A lone tyrosine sits among the helices that form this binding site, on an antibiotic biosynthesis monooxygenase family protein from Tahibacter. The binder is a nanobody, numbered sequentially rather than by an antibody scheme. All structures and binding outcomes here are computed predictions, not measurements.

Target: MSADGEIHITIWEFQVPEEHREAFEKHYGPNGTWAALFRRGEGHLGTSLLRNTDAPGRYFTIDRWQSESHYAAFRQAYATQYQAIDQICEELTAGEHHIGTFIDIQ

Starting nanobody: EVQLVESGGGLVQAGGSLRLSCAASGSISSDGMMGWYRQAPGKQRVVVASIMDGGPILYSNSVKGRFTISRDNAKNTVYLQMNSLKPEDTAVYYCWLHEGGNLDYWGQGTQVTVSS

Here is the predicted structure of the unmutated complex.
């Protein structure tokens, strides 16, 4: 099944005020709150948090899923948990921008 | 089926403390996320704090540093220690449990009133 071999990647960009960066990294990192939620979803492959070395306070998250279908199923099954975390975590950021969704080309 | 029972609300002067408890009956799945919402008069219900296995404890900015959530897994009980209470903390506090498959459970609510 070709769809199962197409790694689905979501990327977000964040602007984080200096006073919130420690908490943001705690919650958005690979051992943080979001990663803990995502691991409940079948097909989650991992979370990366990238800090921009040229622009402190700018971050990317990269989330990898076995397929788009796995990601969609997760979003349906854990919607209320997602919303609860998002409500609080939005307080940490000055801006959030969905960069896009991608297929990992092999 | 899960039933949530809150206790510990009441009237307290500003600067005071209260401790809320929420005991869960029944079986809680390992993917459950527990915590507290509050609803002030005329406002929407908002998340205050949450706790789940494998992740950090999460607090809203309005309570961080003043409130502490904890869990006693042996008793299936979640606690909210509320210190340095302010009149703006006046609300009905609800214990909640969110499980996979959008299974959501709420307590009856406990009133917290902080007088100035």
């Amino acid at each position: 099944m070709s769809a199962d071999g197409e790694i689905h990647i979501t990327i977000w960009e964040f602007q984080v005020p200096e006073e919130h960066r420690e908490a943001f990294e705690k919650h958005y990192g690979p051992n943080g709150t979001w990663a803990a939620l995502f691991r409940r979803g079948e097909g989650h492959l991992g979370t990366s948090l990238l800090r921009n070395t040229d622009a402190p306070g700018r971050y990317f998250t990269i989330d990898r899923w076995q397929s788009e279908s796995h990601y969609a199923a997760f979003r349906q099954a854990y919607a209320t948990q997602y919303q609860a975390i998002d409500q609080i975590c939005e307080e940490l950021t000055a801006g959030e921008h969905h960069i896009g969704t991608f297929i990992d080309i092999q | 089926e899960v039933q949530l029972v809150e206790s510990g609300g009441g009237l307290v002067q500003a600067g005071g403390s209260l401790r809320l408890s929420c005991a869960a009956s029944g079986s809680i799945s390992s993917d459950g996320m527990m915590g507290w919402y509050r609803q002030a008069p005329g406002k929407q219900r908002v998340v205050v704090a949450s706790i789940m296995d494998g992740g950090p404890i999460l607090y809203s900015n309005s309570v961080k540093g003043r409130f502490t959530i904890s869990r006693d897994n042996a008793k299936n009980t979640v606690y909210l220690q509320m210190n340095s209470l302010k009149p703006e903390d006046t609300a009905v506090y609800y214990c909640w449990l969110h499980e996979g498959g959008n299974l959501d459970y709420w307590g009856q609510g406990t009133q917290v009133t902080v007088s100035s």

At the outset, CDR1 meets that tyrosine, Y78, along with target R40, Q81 and I85. CDR2 lies across the target's stretch from K26 to R40, CDR3 follows Q76 to Q81, and the framework leans on A84 to E91. Each candidate is built on the running best, and its swaps carry forward only if it improves on that design.

We begin with D to R at position 104, in CDR3, and predicted binding is judged worse than the starting design's. The aspartate hydrogen-bonds to target T80, whereas arginine only rests against it. Binder H98 picks up a bond to T80, apparently without making up the difference.

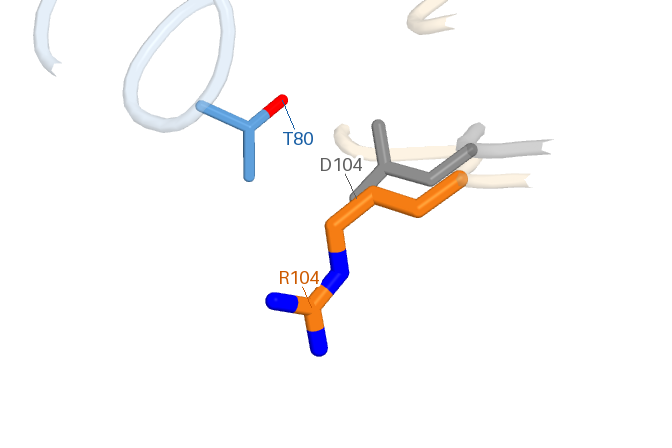
D to R at position 104 beside target T80, with the old side chain gray, the new one orange and the target blue. Only one of the repeated predictions is pictured each time, with dashes for its possible hydrogen bonds; some don't hold up in repeat predictions, and the text doesn't count them.

With G to Q at position 54 and D to I at position 104, the nanobody is predicted to bind worse. Position 54 loses its backbone hydrogen bond to target R39, as does neighboring D53 to target R40. Isoleucine touches target T80 but cannot hydrogen-bond to it. Either swap could be responsible.

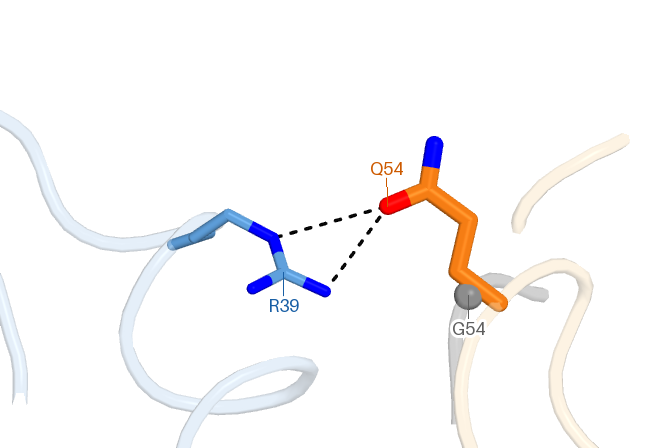
G to Q at position 54, with target R39.

Next come D to N at position 31 and H to D at position 98, and modelled binding surpasses that of the running best. Binder N31 keeps the contacts with target R40 and Y78 and adds a backbone hydrogen bond to Q81. Where histidine's ring lay against target T80 and Q81, D98 hydrogen-bonds to both, plausibly because a carboxylate suits their hydroxyl and amide donors. Both swaps carry forward.

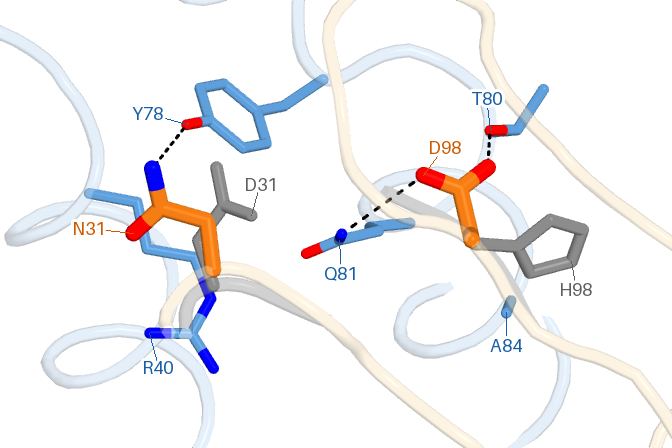
D to N at position 31 and H to D at position 98, with target R40, Y78, T80 and Q81.

For N to Y at position 31 with I to T at position 57, we'd expect weaker binding. Tyrosine gives up the asparagine's hold on target R40, Y78 and Q81, perhaps because the ring is too bulky. Position 57 only grazes target H27 either way, so I suspect 31, though the swaps aren't separated.

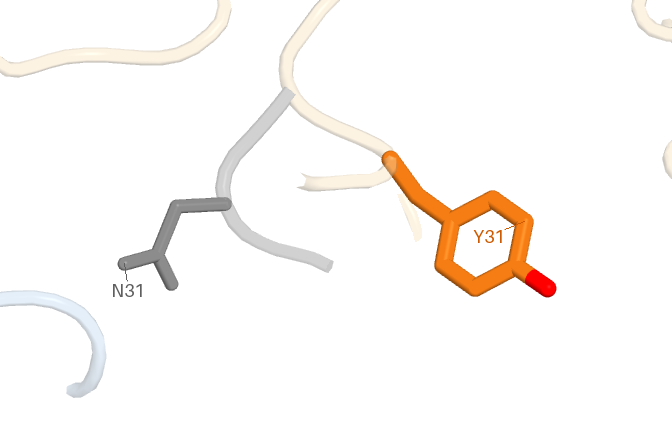
N to Y at position 31, with the old binder laid onto the new pose.

The candidate with P to K at position 56 is judged equivalent in predicted binding. Proline lies against target K26, H27, G32 and T33; lysine touches G32 and A36 and bonds to the backbone of the target's N31. The binder's own N31 loses contacts while its M33 gains some, so this looks like an even trade. Proline stays.

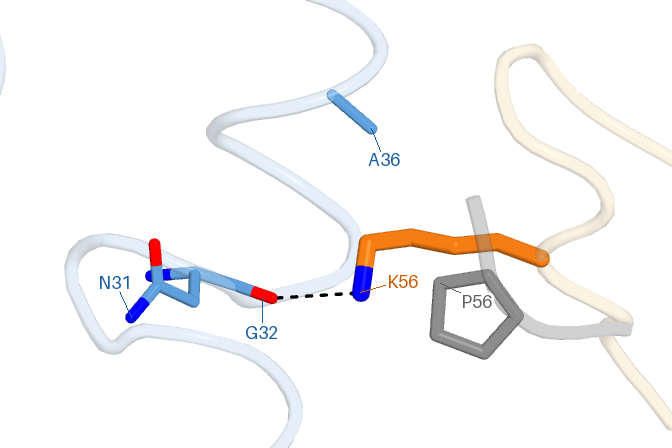
P to K at position 56 near target N31, G32 and A36, with the old binder laid onto the new pose.

As for G to A at position 55, the nanobody ends up binding better in the model. Glycine merely brushes target A36, while alanine settles against T33. The methyl probably fills a small gap, and the gain comes despite binder N31 losing its bonds to target Y78 and Q81. A55 is kept.

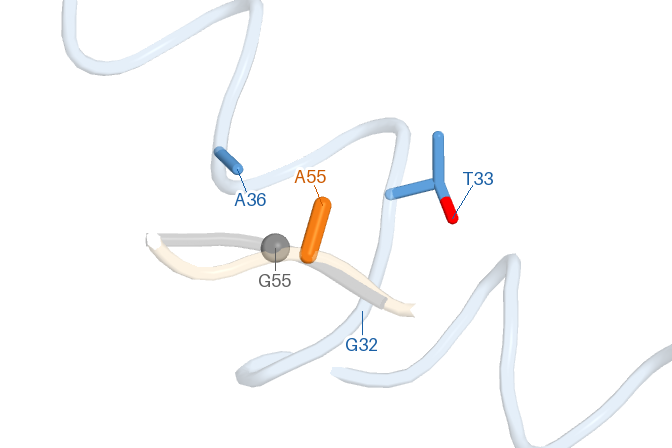
G to A at position 55, with target G32, T33 and A36.

With G to L at position 100, computed binding trails the running best by a wide margin. Glycine skims target A77, Y78 and Q81, and leucine finds no stable partner. The main-chain bond from binder G101 to target A77 goes, as does D98's bond to target T80. The loop may need glycine's small size or flexibility to lie in place.

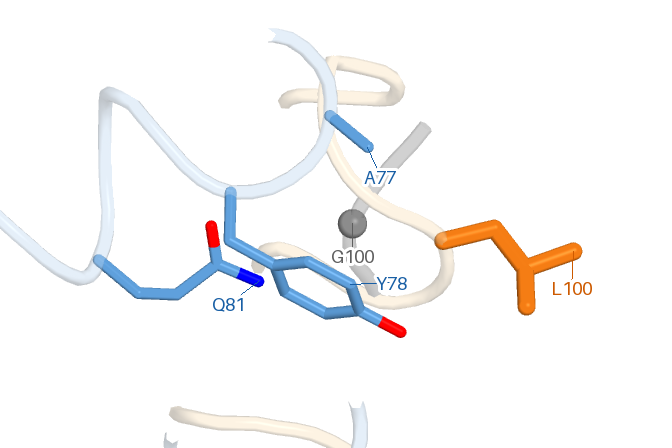
G to L at position 100, with target A77, Y78 and Q81.

For N back to D at position 31, we'd expect binding on par with the running best's. Both residues rest on target R40 and make a backbone hydrogen bond to it. That suggests the earlier paired gain owed more to D98. The binder keeps N31.

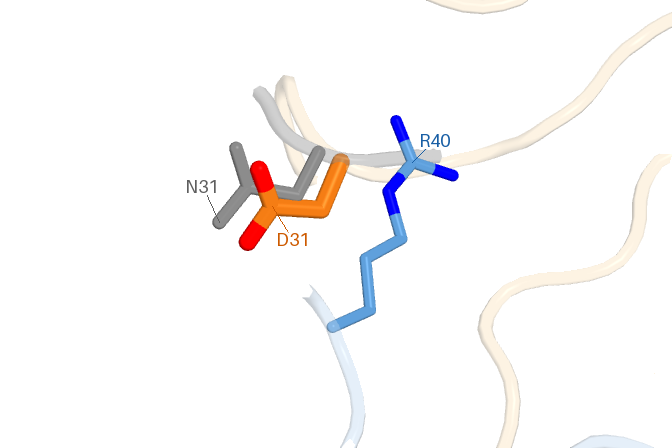
N to D at position 31, with target R40.

Combining N to R at position 31 with M to V at position 52 is judged far worse for predicted binding. Methionine spans target A36, L37 and R40, while the shorter valine hardly reaches R40. Binder R31 keeps the backbone bond to R40 but no longer lies against it, possibly through charge repulsion. Both could contribute.

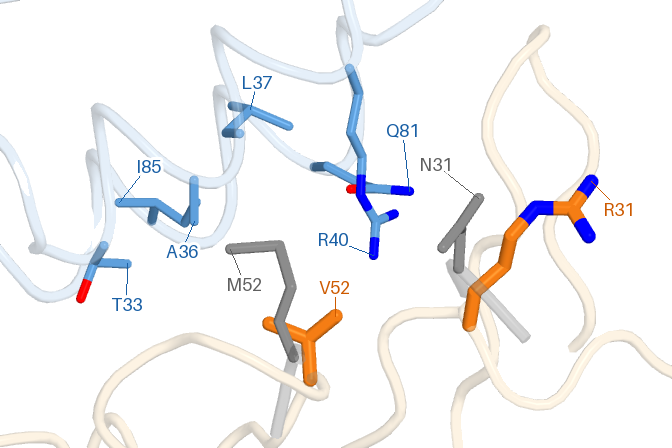
M to V at position 52 and N to R at position 31, with target residues including A36, L37 and R40.

With E to Q at position 99 and G to Y at position 101, the nanobody is predicted to bind better. Tyrosine preserves the main-chain bond to target A77 and adds packing there, while binder N31 regains its bonds to target Y78 and Q81. Position 99 stays at the fringe of Q81. The ring is the visible gain, but removing a charge may also matter. Both swaps are kept.

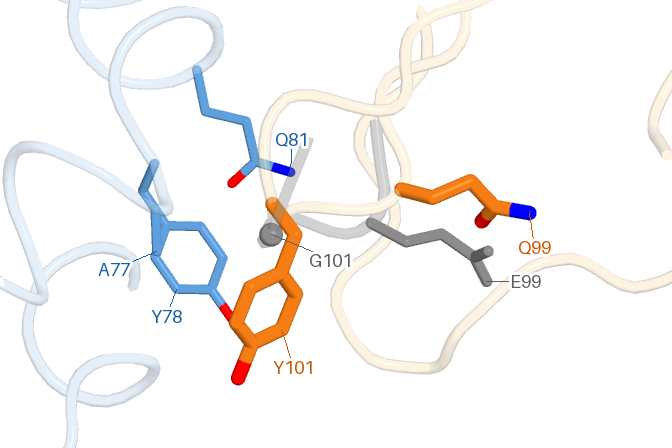
G to Y at position 101 and E to Q at position 99, with target A77, Y78 and Q81.

After M to I at position 33, modelled binding falls short of the running best's. Methionine touches target Q81 and I85; isoleucine leaves I85 for R40 and Y78, where binder N31 loses contacts. The branched side chain may be crowding its neighbor.

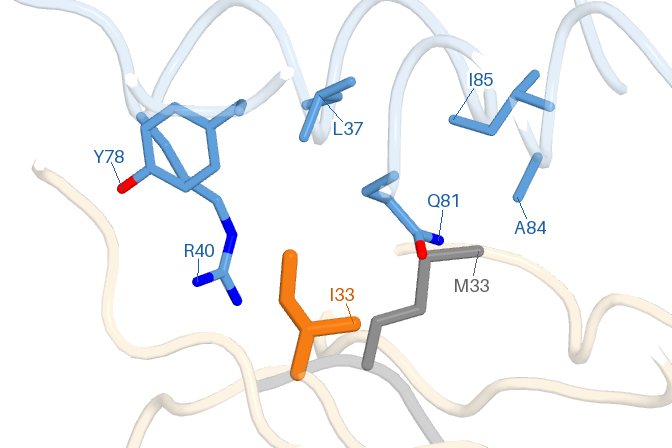
M to I at position 33, with target residues including R40, Y78, Q81 and I85.

For L to I at position 58 with Y to D at position 59, we'd expect much weaker binding. Isoleucine retains target T33, I85 and I88 but loses H27, as does binder P56. Position 59 makes only glancing contact, though aspartate could put an unwelcome charge near target E91. These modest changes don't fully explain so large a drop.

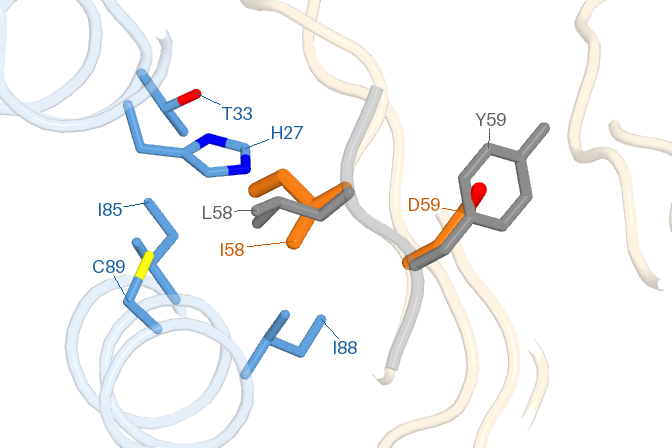
L to I at position 58 and Y to D at position 59, with target residues including H27, I85 and I88.

The candidate with G to R at position 32 and Y to F at position 101 is judged equivalent in computed binding, and is not kept. Arginine adds a backbone hydrogen bond to target R40. Phenylalanine holds target A77 as tyrosine does and also touches Y78, suggesting the hydroxyl is dispensable.

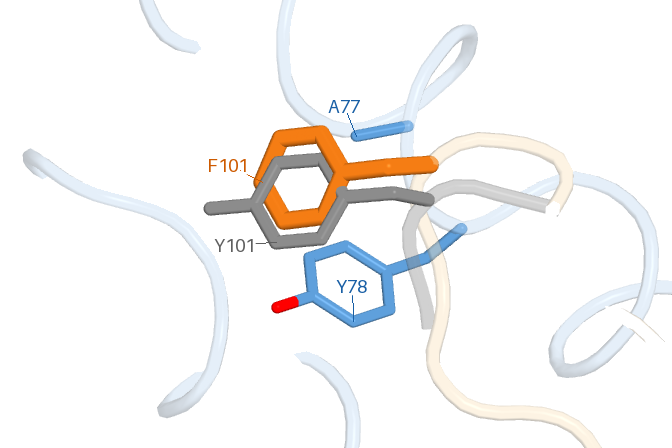
Y to F at position 101, with target A77 and Y78.

As for N to G at position 102, the modelled nanobody binds about as well as before. Asparagine hydrogen-bonds along the target backbone at Q76, A77, A79 and T80, while glycine scarcely reaches A77. New packing by binder N31 and W96 may compensate, or those bonds may gain little over bonds to water. N102 stays.

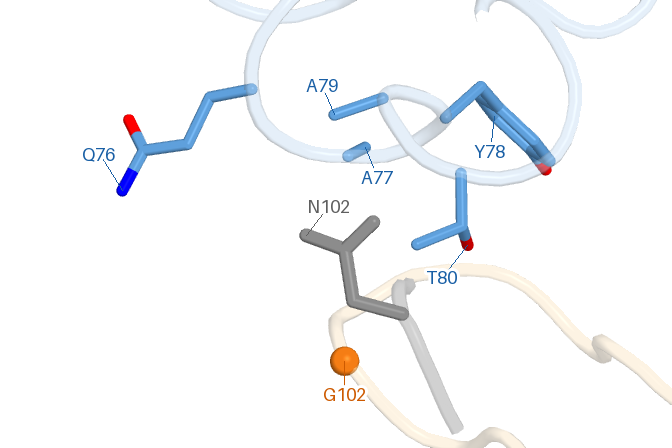
N to G at position 102, with target Q76 through T80.

With S to W at position 30 and G to R at position 54, predicted binding trails that of the running best. Tryptophan loses serine's faint touch on target R40, and arginine, like glycine, only skirts A36 and R39. Binder N31 loosens its hold on target R40, Y78 and Q81, so the added bulk seems to disturb CDR1 for no return.

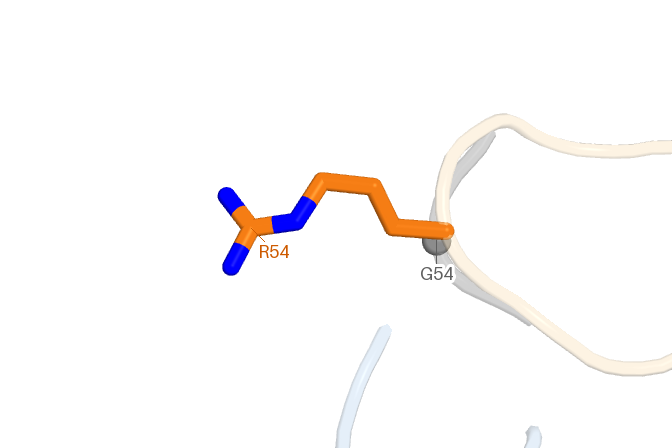
G to R at position 54.

For N to D at position 31 with D to T at position 98, we'd expect weaker binding. Position 31 keeps its contacts, but threonine sits against target T80 and Q81 without the aspartate's hydrogen bonds. Since the swap at 31 was neutral alone, 98 is the likelier cause.

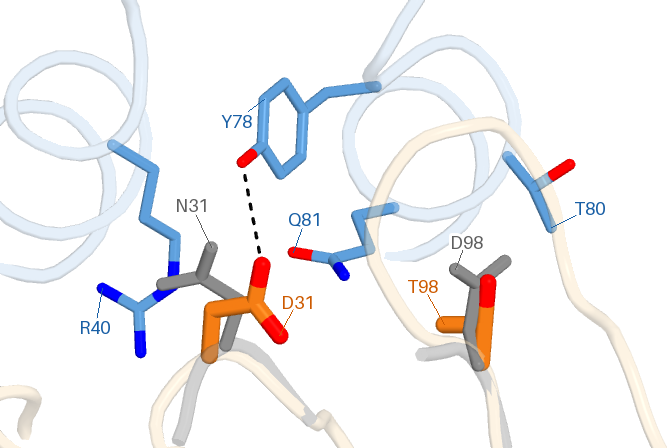
N to D at position 31 and D to T at position 98, with target R40, Y78, T80 and Q81.

Pairing I to P at position 57 with D to E at position 104 is judged better for predicted binding. By now D104 has no lasting contact, and the longer glutamate reaches target T80. Proline stays marginal to target H27 but may stiffen CDR2, where L58 trades target T33 for C89. Both carry forward, with the credit unresolved.

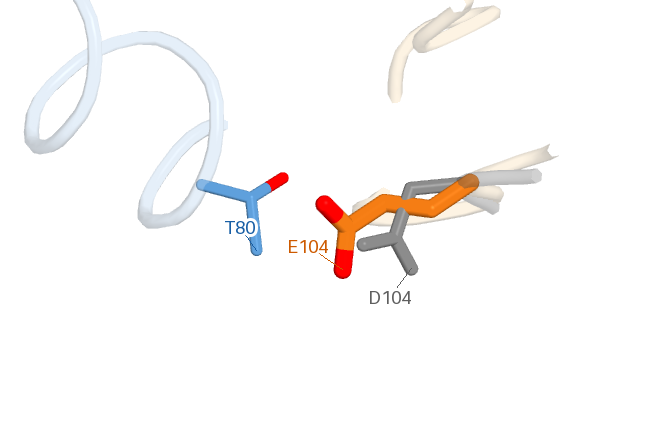
D to E at position 104, with target T80.

With D back to H at position 98, computed binding falls far behind the running best's. Histidine still bonds to target T80 and keeps the backbone bond to Q81, but the side-chain bond to Q81 disappears. Binder N31 also lets go of target Y78 and Q81. Aspartate appears to organize this whole polar cluster.

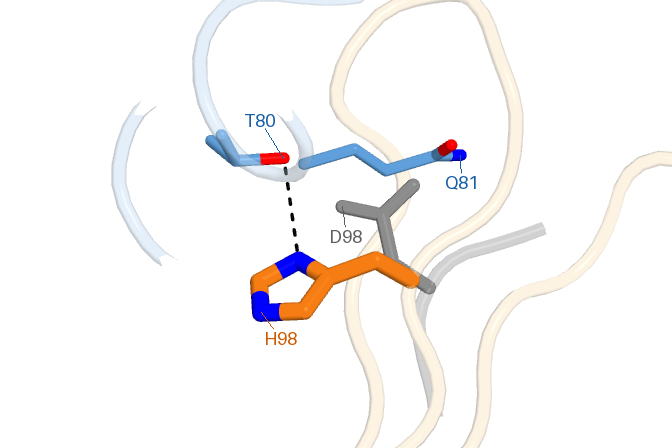
D to H at position 98, with target T80 and Q81.

The best design overall carries N31, A55, P57, D98, Q99, Y101 and E104. It is predicted to bind far better than the start, with a confidently modelled interface.

Its sequence: EVQLVESGGGLVQAGGSLRLSCAASGSISSNGMMGWYRQAPGKQRVVVASIMDGAPPLYSNSVKGRFTISRDNAKNTVYLQMNSLKPEDTAVYYCWLDQGYNLEYWGQGTQVTVSS

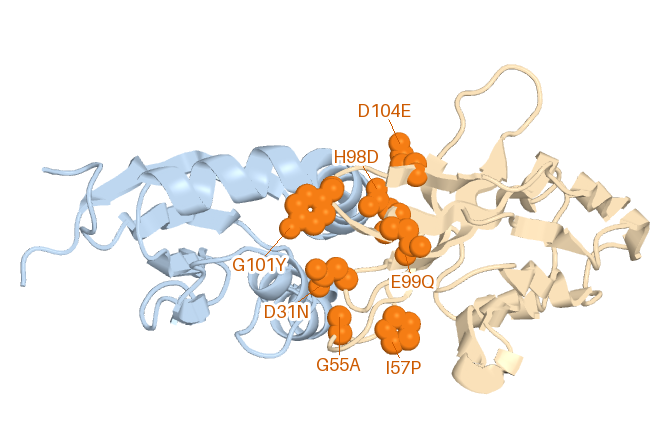
The final complex, with the target pale blue, the binder pale orange and side chains that differ from the start as orange spheres.

Against this target, the predictions most clearly favor aspartate at binder position 98, hydrogen-bonding to target T80 and Q81. Around it they favor glycine at 100 and, on evidence from paired swaps, an aromatic ring at 101 over target A77 and glutamate at 104. The nonpolar contacts are best served by methionine at 33, a small alanine at 55 and probably methionine at 52 and leucine at 58. Position 31 takes asparagine or aspartate against target R40, while 56 and 102 show some tolerance. The predictions argue against histidine or threonine at 98, leucine at 100, isoleucine at 33 and arginine at 104, and more tentatively against large side chains at 31 and 54.